# Mutating a minibinder against a bacterial phage tail assembly protein

Target, a phage tail assembly protein or possibly one domain of it: MENTTKLELLFPVTVNGTTYQVLNIRRSKVKDRLAVSKLNLSDEEREIRLLSNLCEVAPEVLQELDEKDYQALQRAYLDFFK

Starting design, an 87-residue minibinder: NNNVKFTKKEREVLEFVLEKLKSREGTGEEIAQKGIRRLIKLEGFPKSESAQEALAFLDDLKFAFEIFGDRYPDYIIEILEEKLKNN

The two are predicted to dock like this:
């Protein structure tokens, strides 16, 4: 049983020659939270690290997203709490 | 889960959290923590399934605030409102 949400990007991004039209974000596990909680990073950097881990993409992919797509990704993550 | 019904006292704790989030009285993390502290002090904690569900939910909110800061206070408010509606 997969705990994954497919997010179609309104504004696809190209990073290192790869074009991303879709991101798939999985439900976080305790270890995912622990992995980023240990980092001595800013809140925004920890957020990017967590979400990129859950999407299994490089952080740079998320950094290139349109703000609307990033907001949709944040909501997809939070929807797992429902 | 949606099959778990909160007691009146548990609802009052979650409504306290909701009110403080809407009024911005503190950071989201601080507000969630205050909710957890109130929940833990309720009579019979943690013996009921509903108390454990409320704790797990507030713990999730606290972590979300720790990660996202104040970027999504409105959507988190919607999530809390739905939780109260469904449980």
């Amino acid at each position: 049983m997969e705990n994954t949400t497919k997010l179609e990007l309104l504004f696809p991004v190209t990073v290192n020659g790869t074009t991303y039209q879709v991101l798939n974000i999985r439900r976080s596990k305790v270890k995912d939270r622990l992995a980023v909680s240990k980092l001595n990073l800013s809140d925004e950097e920890r957020e990017i690290r967590l979400l990129s881990n859950l999407c299994e993409v490089a952080p740079e992919v998320l950094q290139e997203l349109d703000e609307k797509d990033y907001q949709a990704l944040q909501r997809a993550y939070l929807d797992f709490f429902k | 889960n949606n099959n778990v019904k909160f007691t009146k006292k548990e609802r009052e704790v979650l409504e306290f959290v909701l009110e403080k989030l809407k009024s911005r009285e503190g950071t989201g993390e601080e507000i969630a923590q205050k909710g957890i502290r109130r929940l833990i002090k309720l009579e019979g904690f943690p013996k009921s399934e509903s108390a454990q569900e409320a704790l797990a939910f507030l713990d999730d909110l606290k972590f979300a605030f720790e990660i996202f800061g104040d970027r999504y206070p409105d959507y988190i408010i919607e999530i809390l409102e739905e939780k109260l509606k469904n449980n």

The site is mostly helical, with the target's hydrophobic L50, Y77, L78 and F81 among charged residues such as R33, E44, E47, D79 and K82. The binder meets it with helices 3 and 4. All structures and outcomes here are computed, with no laboratory measurement. Each candidate is made from the running best, initially the starting design, and compared with it.

## The face of helix 3

The first candidate, I67K, replaces a binder isoleucine that packs against the target's E47 and L50. The mutation is predicted to be severely damaging. No reliable binding pose emerges. Although lysine could in principle pair with E47, it probably puts a charge where L50 needs a nonpolar partner.

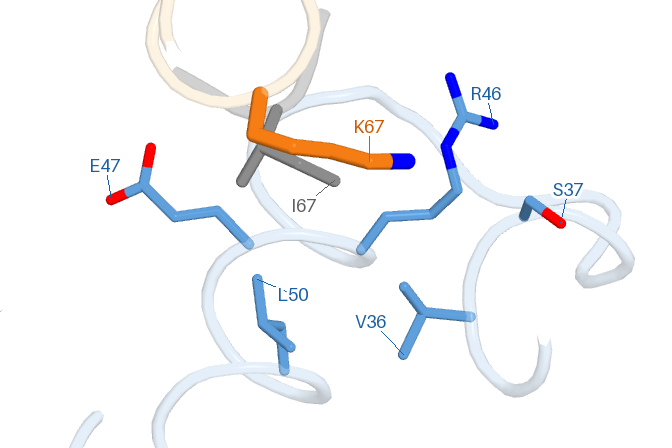
I67K near the target's V36, R46, E47 and L50, with the old side chain gray, the new one orange and target residues blue. The close-ups each come from a single predicted structure, whose polar contacts are dashed; a bond that most other predictions lack is treated as absent in the text.

F63E removes a binder ring that lies against the target's R33. This is predicted to be tolerated, and the running best is unchanged. The glutamate still rests on R33 and adds a salt bridge to it, which may offset the loss of the ring.

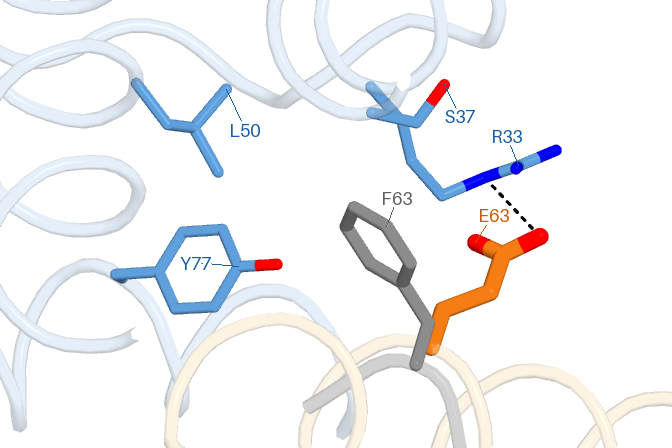
F63E with the target's R33, S37, L50 and Y77.

F63Y and F68H alter two binder rings together: F63 touches the target's R33, and F68 touches its E47, Q74, Y77 and L78. The calculation strongly disfavors the pair. The complex has no dependable arrangement to inspect. Both mutations add polarity, and histidine may be a poor substitute at so enclosed a position, but their effects cannot be separated here.

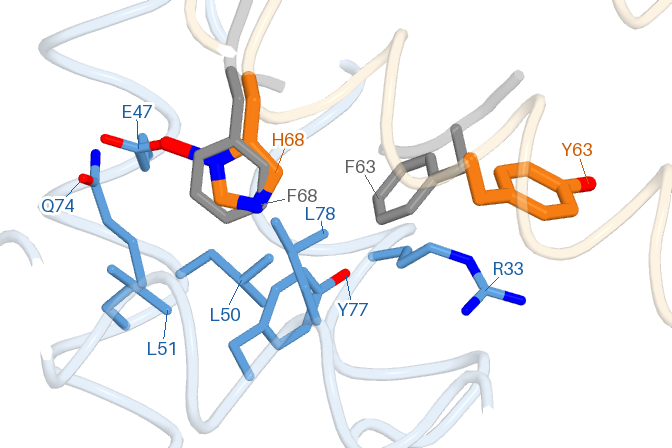
F63Y and F68H among the target's R33, E47, L50, Q74, Y77 and L78.

## Helix 4 and the adjoining helix 3 surface

Y72L changes a helix 4 tyrosine that has no consistent contact with the target. It is predicted to be advantageous and becomes the running best. The leucine packs against the target's Q74. Elsewhere, binder F63 reaches target L50, binder R71 pairs with target E47, and binder E82 lies closer against target K82, while binder Y75 loses its hydrogen bond to that lysine. The smaller side chain may let both helices settle more closely onto the site.

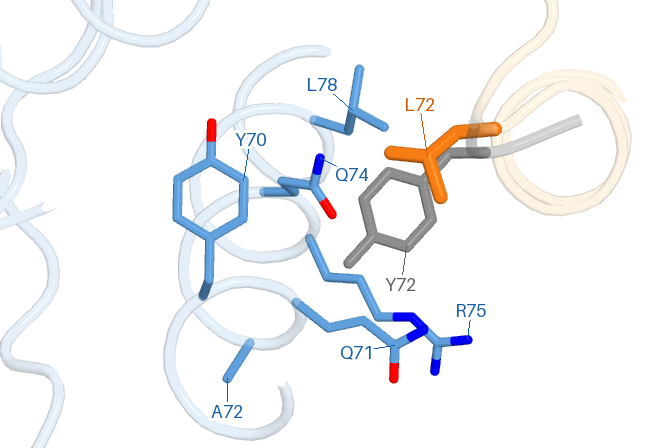
Y72L beside the target's Q71, Q74, R75 and L78.

The next candidate combines E82S with K83D. Binder E82 packs against and forms a salt bridge with the target's K82, while binder K83 only grazes target F81 and K82. The result is computed to be highly unfavorable. The binder cannot be placed with confidence. One possibility is that the new aspartate is repelled by the carboxylate ending the target chain shown, though neither mutation is tested alone.

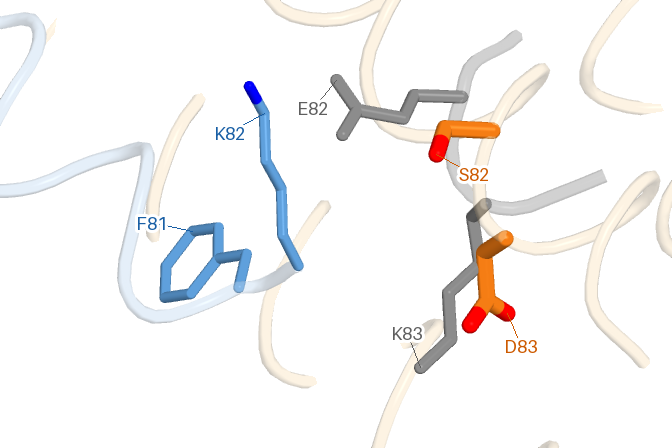
E82S and K83D next to the target's F81 and K82.

A64F and E66V change two lightly engaged helix 3 residues: A64 brushes the target's L78 and F81, and E66 brushes its S37, D43 and R46. Together they are expected to hurt badly. No credible pose is found. A ring may not fit in the space left by alanine, and valine is less suited than glutamate to a helix, so either could be responsible.

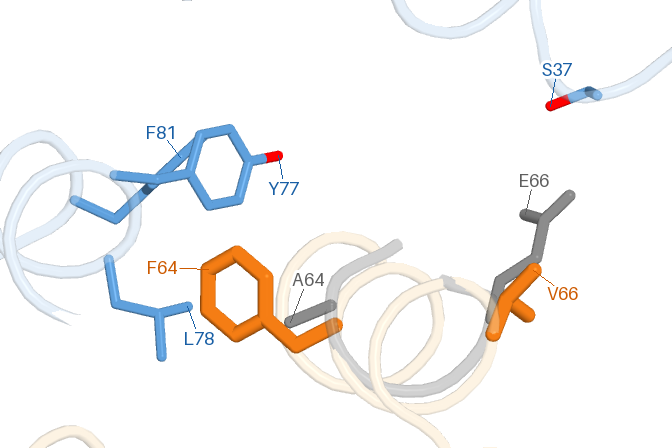
A64F and E66V with the target's S37, Y77, L78 and F81.

Y75W is paired with E82Q. Binder Y75 packs on the target's R75 and L78 and hydrogen-bonds to its D79, while binder E82 bridges to target K82. The candidate is predicted to be deleterious. Tryptophan spreads over target Q71, Q74, R75 and L78 without bonding to D79, and glutamine touches K82 without a charge pair. Binder E78 gains a salt bridge to target R75, and binder I79 reaches target F81, but these gains apparently fail to replace the lost polar interactions.

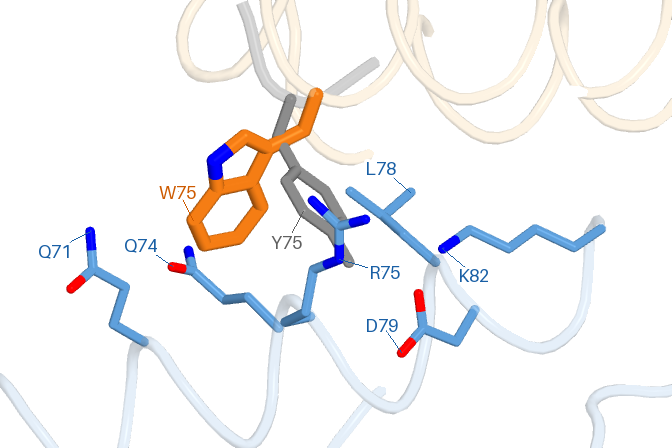
Y75W, one of the two mutations, among the target's Q71, Q74, R75, L78 and D79.

## A distant loop and the rim near R33, F81 and K82

E25G changes a binder loop residue with no lasting target contact. Its effect is predicted to be neutral, and it is not carried forward. The glycine makes no contact either, as suits a position far from the site.

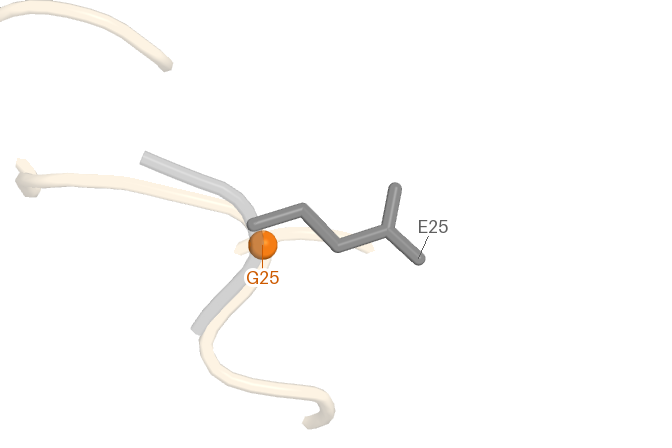
E25G, with no target residue close enough to be drawn.

D60Q and I67E move an acidic group along helix 3. Binder D60 forms a salt bridge with the target's R33 and lies against its F81, and binder I67 packs on target E47 and L50. This combination is heavily disfavored by the calculation. It yields no trustworthy pose. Plausible causes are the lost charge opposite R33 and the new acid beside E47 and the nonpolar L50.

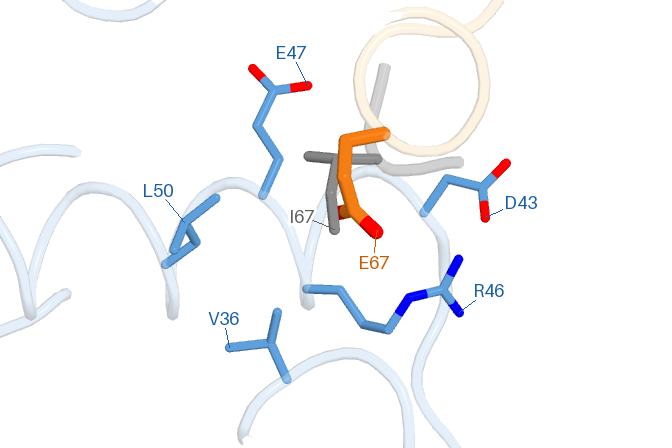
I67E, one of the two mutations, facing the target's V36, D43, R46, E47 and L50.

E82A trims the binder glutamate that packs and pairs with the target's K82. The mutation is predicted to be tolerated, leaving the running best in place. Alanine still touches K82, and binder I79 gains contact with target F81. The salt bridge thus seems dispensable, which shifts suspicion in the earlier pairs toward K83D and Y75W without isolating either.

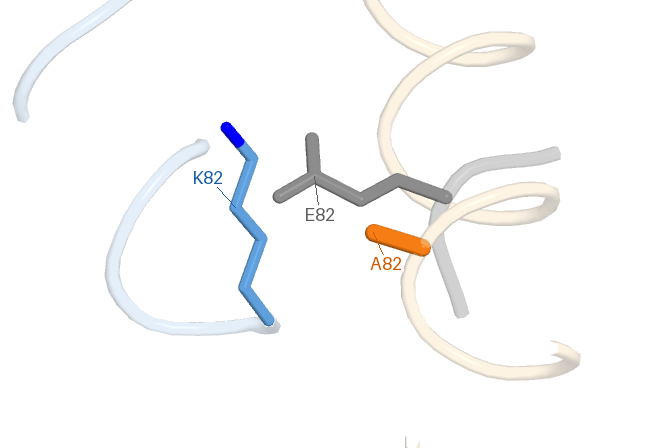
E82A beside the target's K82.

D60I replaces the binder aspartate that pairs with the target's R33 and touches its F81. On its own, it is computed to be very unfavorable. The model no longer settles on a pose. Isoleucine might seem a match for F81, but this position probably needs a short acidic side chain to balance R33, so salt bridges at this site appear to differ greatly in importance.

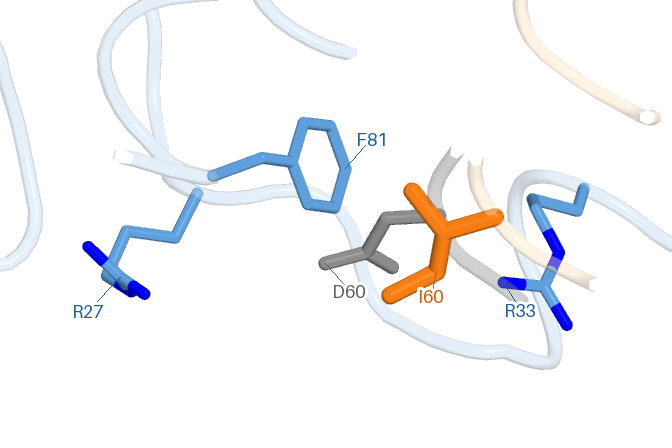
D60I with the target's R27, R33 and F81.

F63Y, now alone, adds a hydroxyl to the binder ring that packs on the target's R33 and L50. The change is expected to hurt. Tyrosine keeps the R33 contact but loses L50. The hydroxyl may displace the ring and, unlike the glutamate tried in the starting design, offers R33 no charge in return.

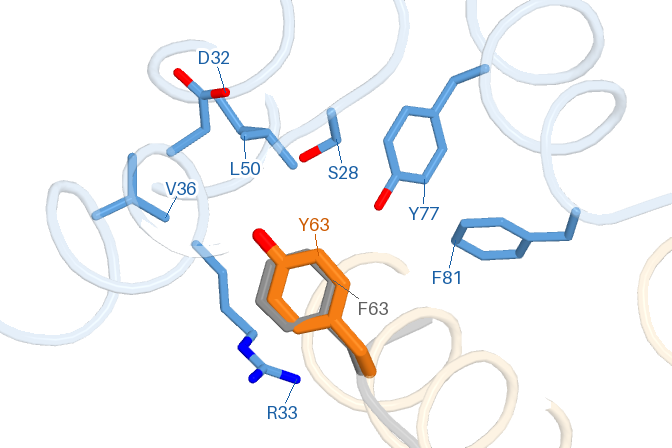
F63Y among the target's D32, R33, V36, L50, Y77 and F81.

## The turn into helix 4, and helix 1

G69K and R71K place lysines around the turn between helices 3 and 4. Binder G69 has no regular target contact, and binder R71 forms a salt bridge with the target's E47. The pair is predicted to be highly beneficial and becomes the running best. Binder K69 packs and pairs with target D43, while binder K71 bridges to target E44 and E47. Packing also extends, with binder F63 reaching target Y77, binder I67 reaching target R46, and binder L72 reaching target L78. Better charge matching with this acidic patch is the likely reason, though the credit cannot be divided between the mutations.

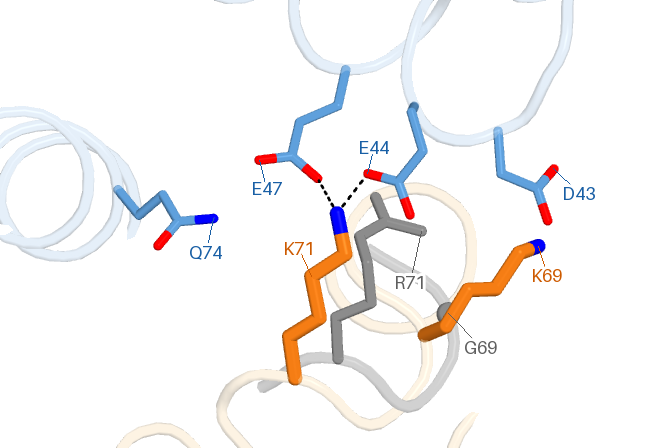
G69K and R71K opposite the target's D43, E44, E47 and Q74.

E10Q in helix 1 and P73I in helix 4 change binder residues that make no sustained contact with the target. The calculation favors this candidate, and both mutations join the running best. Neither new residue engages the target, and binder F63 loses its contact with target Y77, so the contacts do not explain the gain. An indirect effect on the binder's fold is possible.

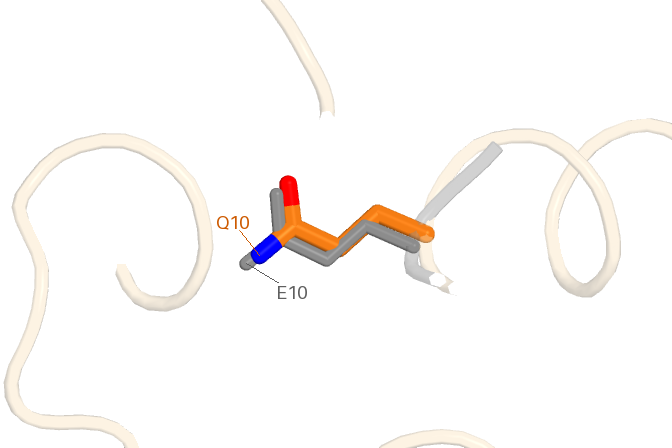
E10Q, one of the two mutations, with no target residue near enough to be drawn.

## Side chains around the target's L50 and L78

L72Y and E82K restore one starting residue and reverse a charge. Binder L72 packs on the target's Q74 and L78, and binder E82 pairs with the target's K82. The candidate is predicted to be severely deleterious. Tyrosine touches target Q71, Q74 and L78 and hydrogen-bonds to Q74, but the new binder lysine sits close to the like-charged target K82. Binder F63 regains target Y77, while binder F57 loses its packing on target F81. Charge repulsion and the bulkier ring may both contribute.

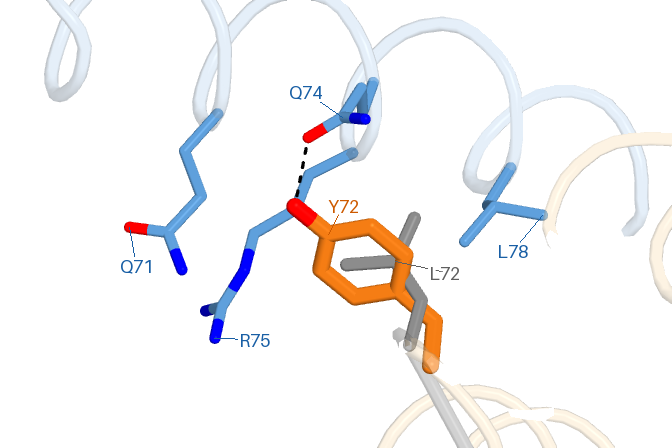
L72Y, one of the two mutations, against the target's Q71, Q74, R75 and L78.

I67Q and Y75M alter one residue on each interface helix. Binder I67 packs on the target's R46, E47 and L50, and binder Y75 lies on target R75, L78 and D79, hydrogen-bonding to the last. The calculation disfavors the pair by a wide margin. Glutamine only skims its surroundings, and methionine touches target Q71, R75 and L78 but cannot supply the hydroxyl for D79. Binder E78 pairs with target R75, while binder F68 loses target Q74. Both helices seem to lose part of their grip.

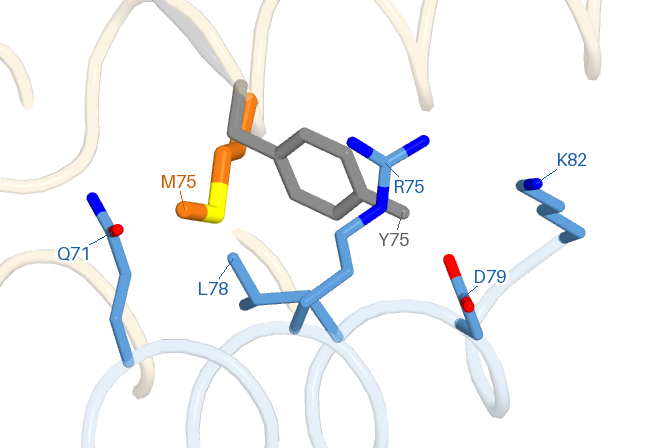
Y75M, one of the two mutations, near the target's Q71, R75, L78 and D79.

F63M and F68W swap two binder phenylalanines for other hydrophobic residues. F63 contacts the target's R33 and L50, and F68 contacts its E47, Q74, Y77 and L78. This is computed to be strongly unfavorable. Methionine keeps only R33, and tryptophan trades L78 for target L51. Binder I67 shifts from target R46 to R33, binder F57 leaves target F81, and binder D60 loses its salt bridge to R33. The spread of these changes suggests that the new shapes push helix 3 out of position.

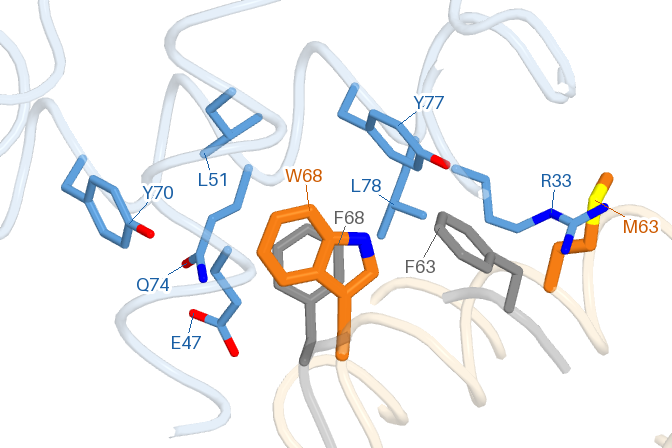
F63M and F68W among the target's R33, E47, L51, Q74, Y77 and L78.

I79L exchanges a binder isoleucine that packs on the target's L78 and K82 for its isomer. The effect is predicted to be neutral, and the mutation is not kept. Leucine preserves both contacts, although binder I76 loses touch with target L78. Either aliphatic shape appears to serve here.

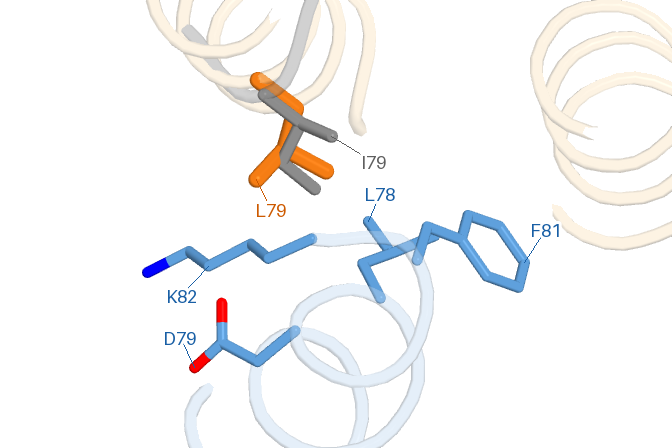
I79L with the target's L78, D79, F81 and K82.

I67Q alone replaces the binder isoleucine that rests on the target's R46, E47 and L50. It is predicted to be damaging. Glutamine makes only glancing contact with target V36, D43, R46, E47 and L50, suggesting that, like lysine, it cannot replace compact nonpolar packing. The loss is smaller than with Y75M added, so that mutation probably carries its own cost.

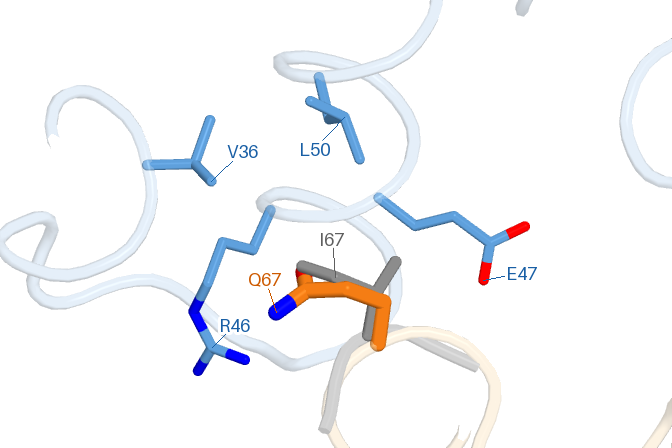
I67Q facing the target's V36, R46, E47 and L50.

## The final interface

The best design overall carries E10Q, G69K, R71K, Y72L and P73I. It is computed to be far more favorable than the starting design, and its interface is predicted with confidence.

Final design: NNNVKFTKKQREVLEFVLEKLKSREGTGEEIAQKGIRRLIKLEGFPKSESAQEALAFLDDLKFAFEIFKDKLIDYIIEILEEKLKNN

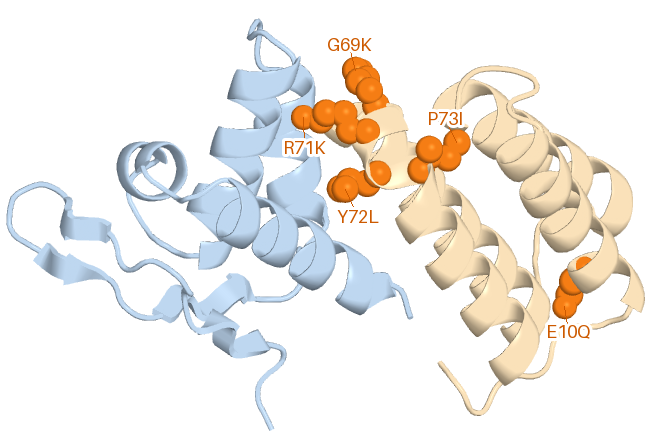
The whole final complex, with the target pale blue, the binder pale orange and the side chains that differ from the start as orange spheres.

## What the target wants from a binder

The predictions favor a closely fitted nonpolar center. Binder I67 covers the target's L50, and every candidate with a polar or charged residue there fares worse. Binder F68 spans target E47, Q74, Y77 and L78, with alternatives failing only in combination with other mutations. Leucine is preferred to tyrosine at binder position 72, and position 79 accepts isoleucine or leucine against target L78. At binder position 63, phenylalanine is preferred to tyrosine, while glutamate is tolerated in the starting design.

Around this center, the predictions favor matched polar groups: binder D60 opposite target R33, the lysine pair at binder positions 69 and 71 opposite target D43 and E47, and binder Y75 donating a hydrogen bond to target D79. The salt bridge from binder E82 appears optional.

The clearest things to avoid are a charged or polar side chain at binder position 67 and isoleucine in place of D60. Paired mutations also argue, less directly, against a large ring at binder position 64, histidine or tryptophan at 68, loss of the tyrosine at 75, lysine at 82 and aspartate at 83.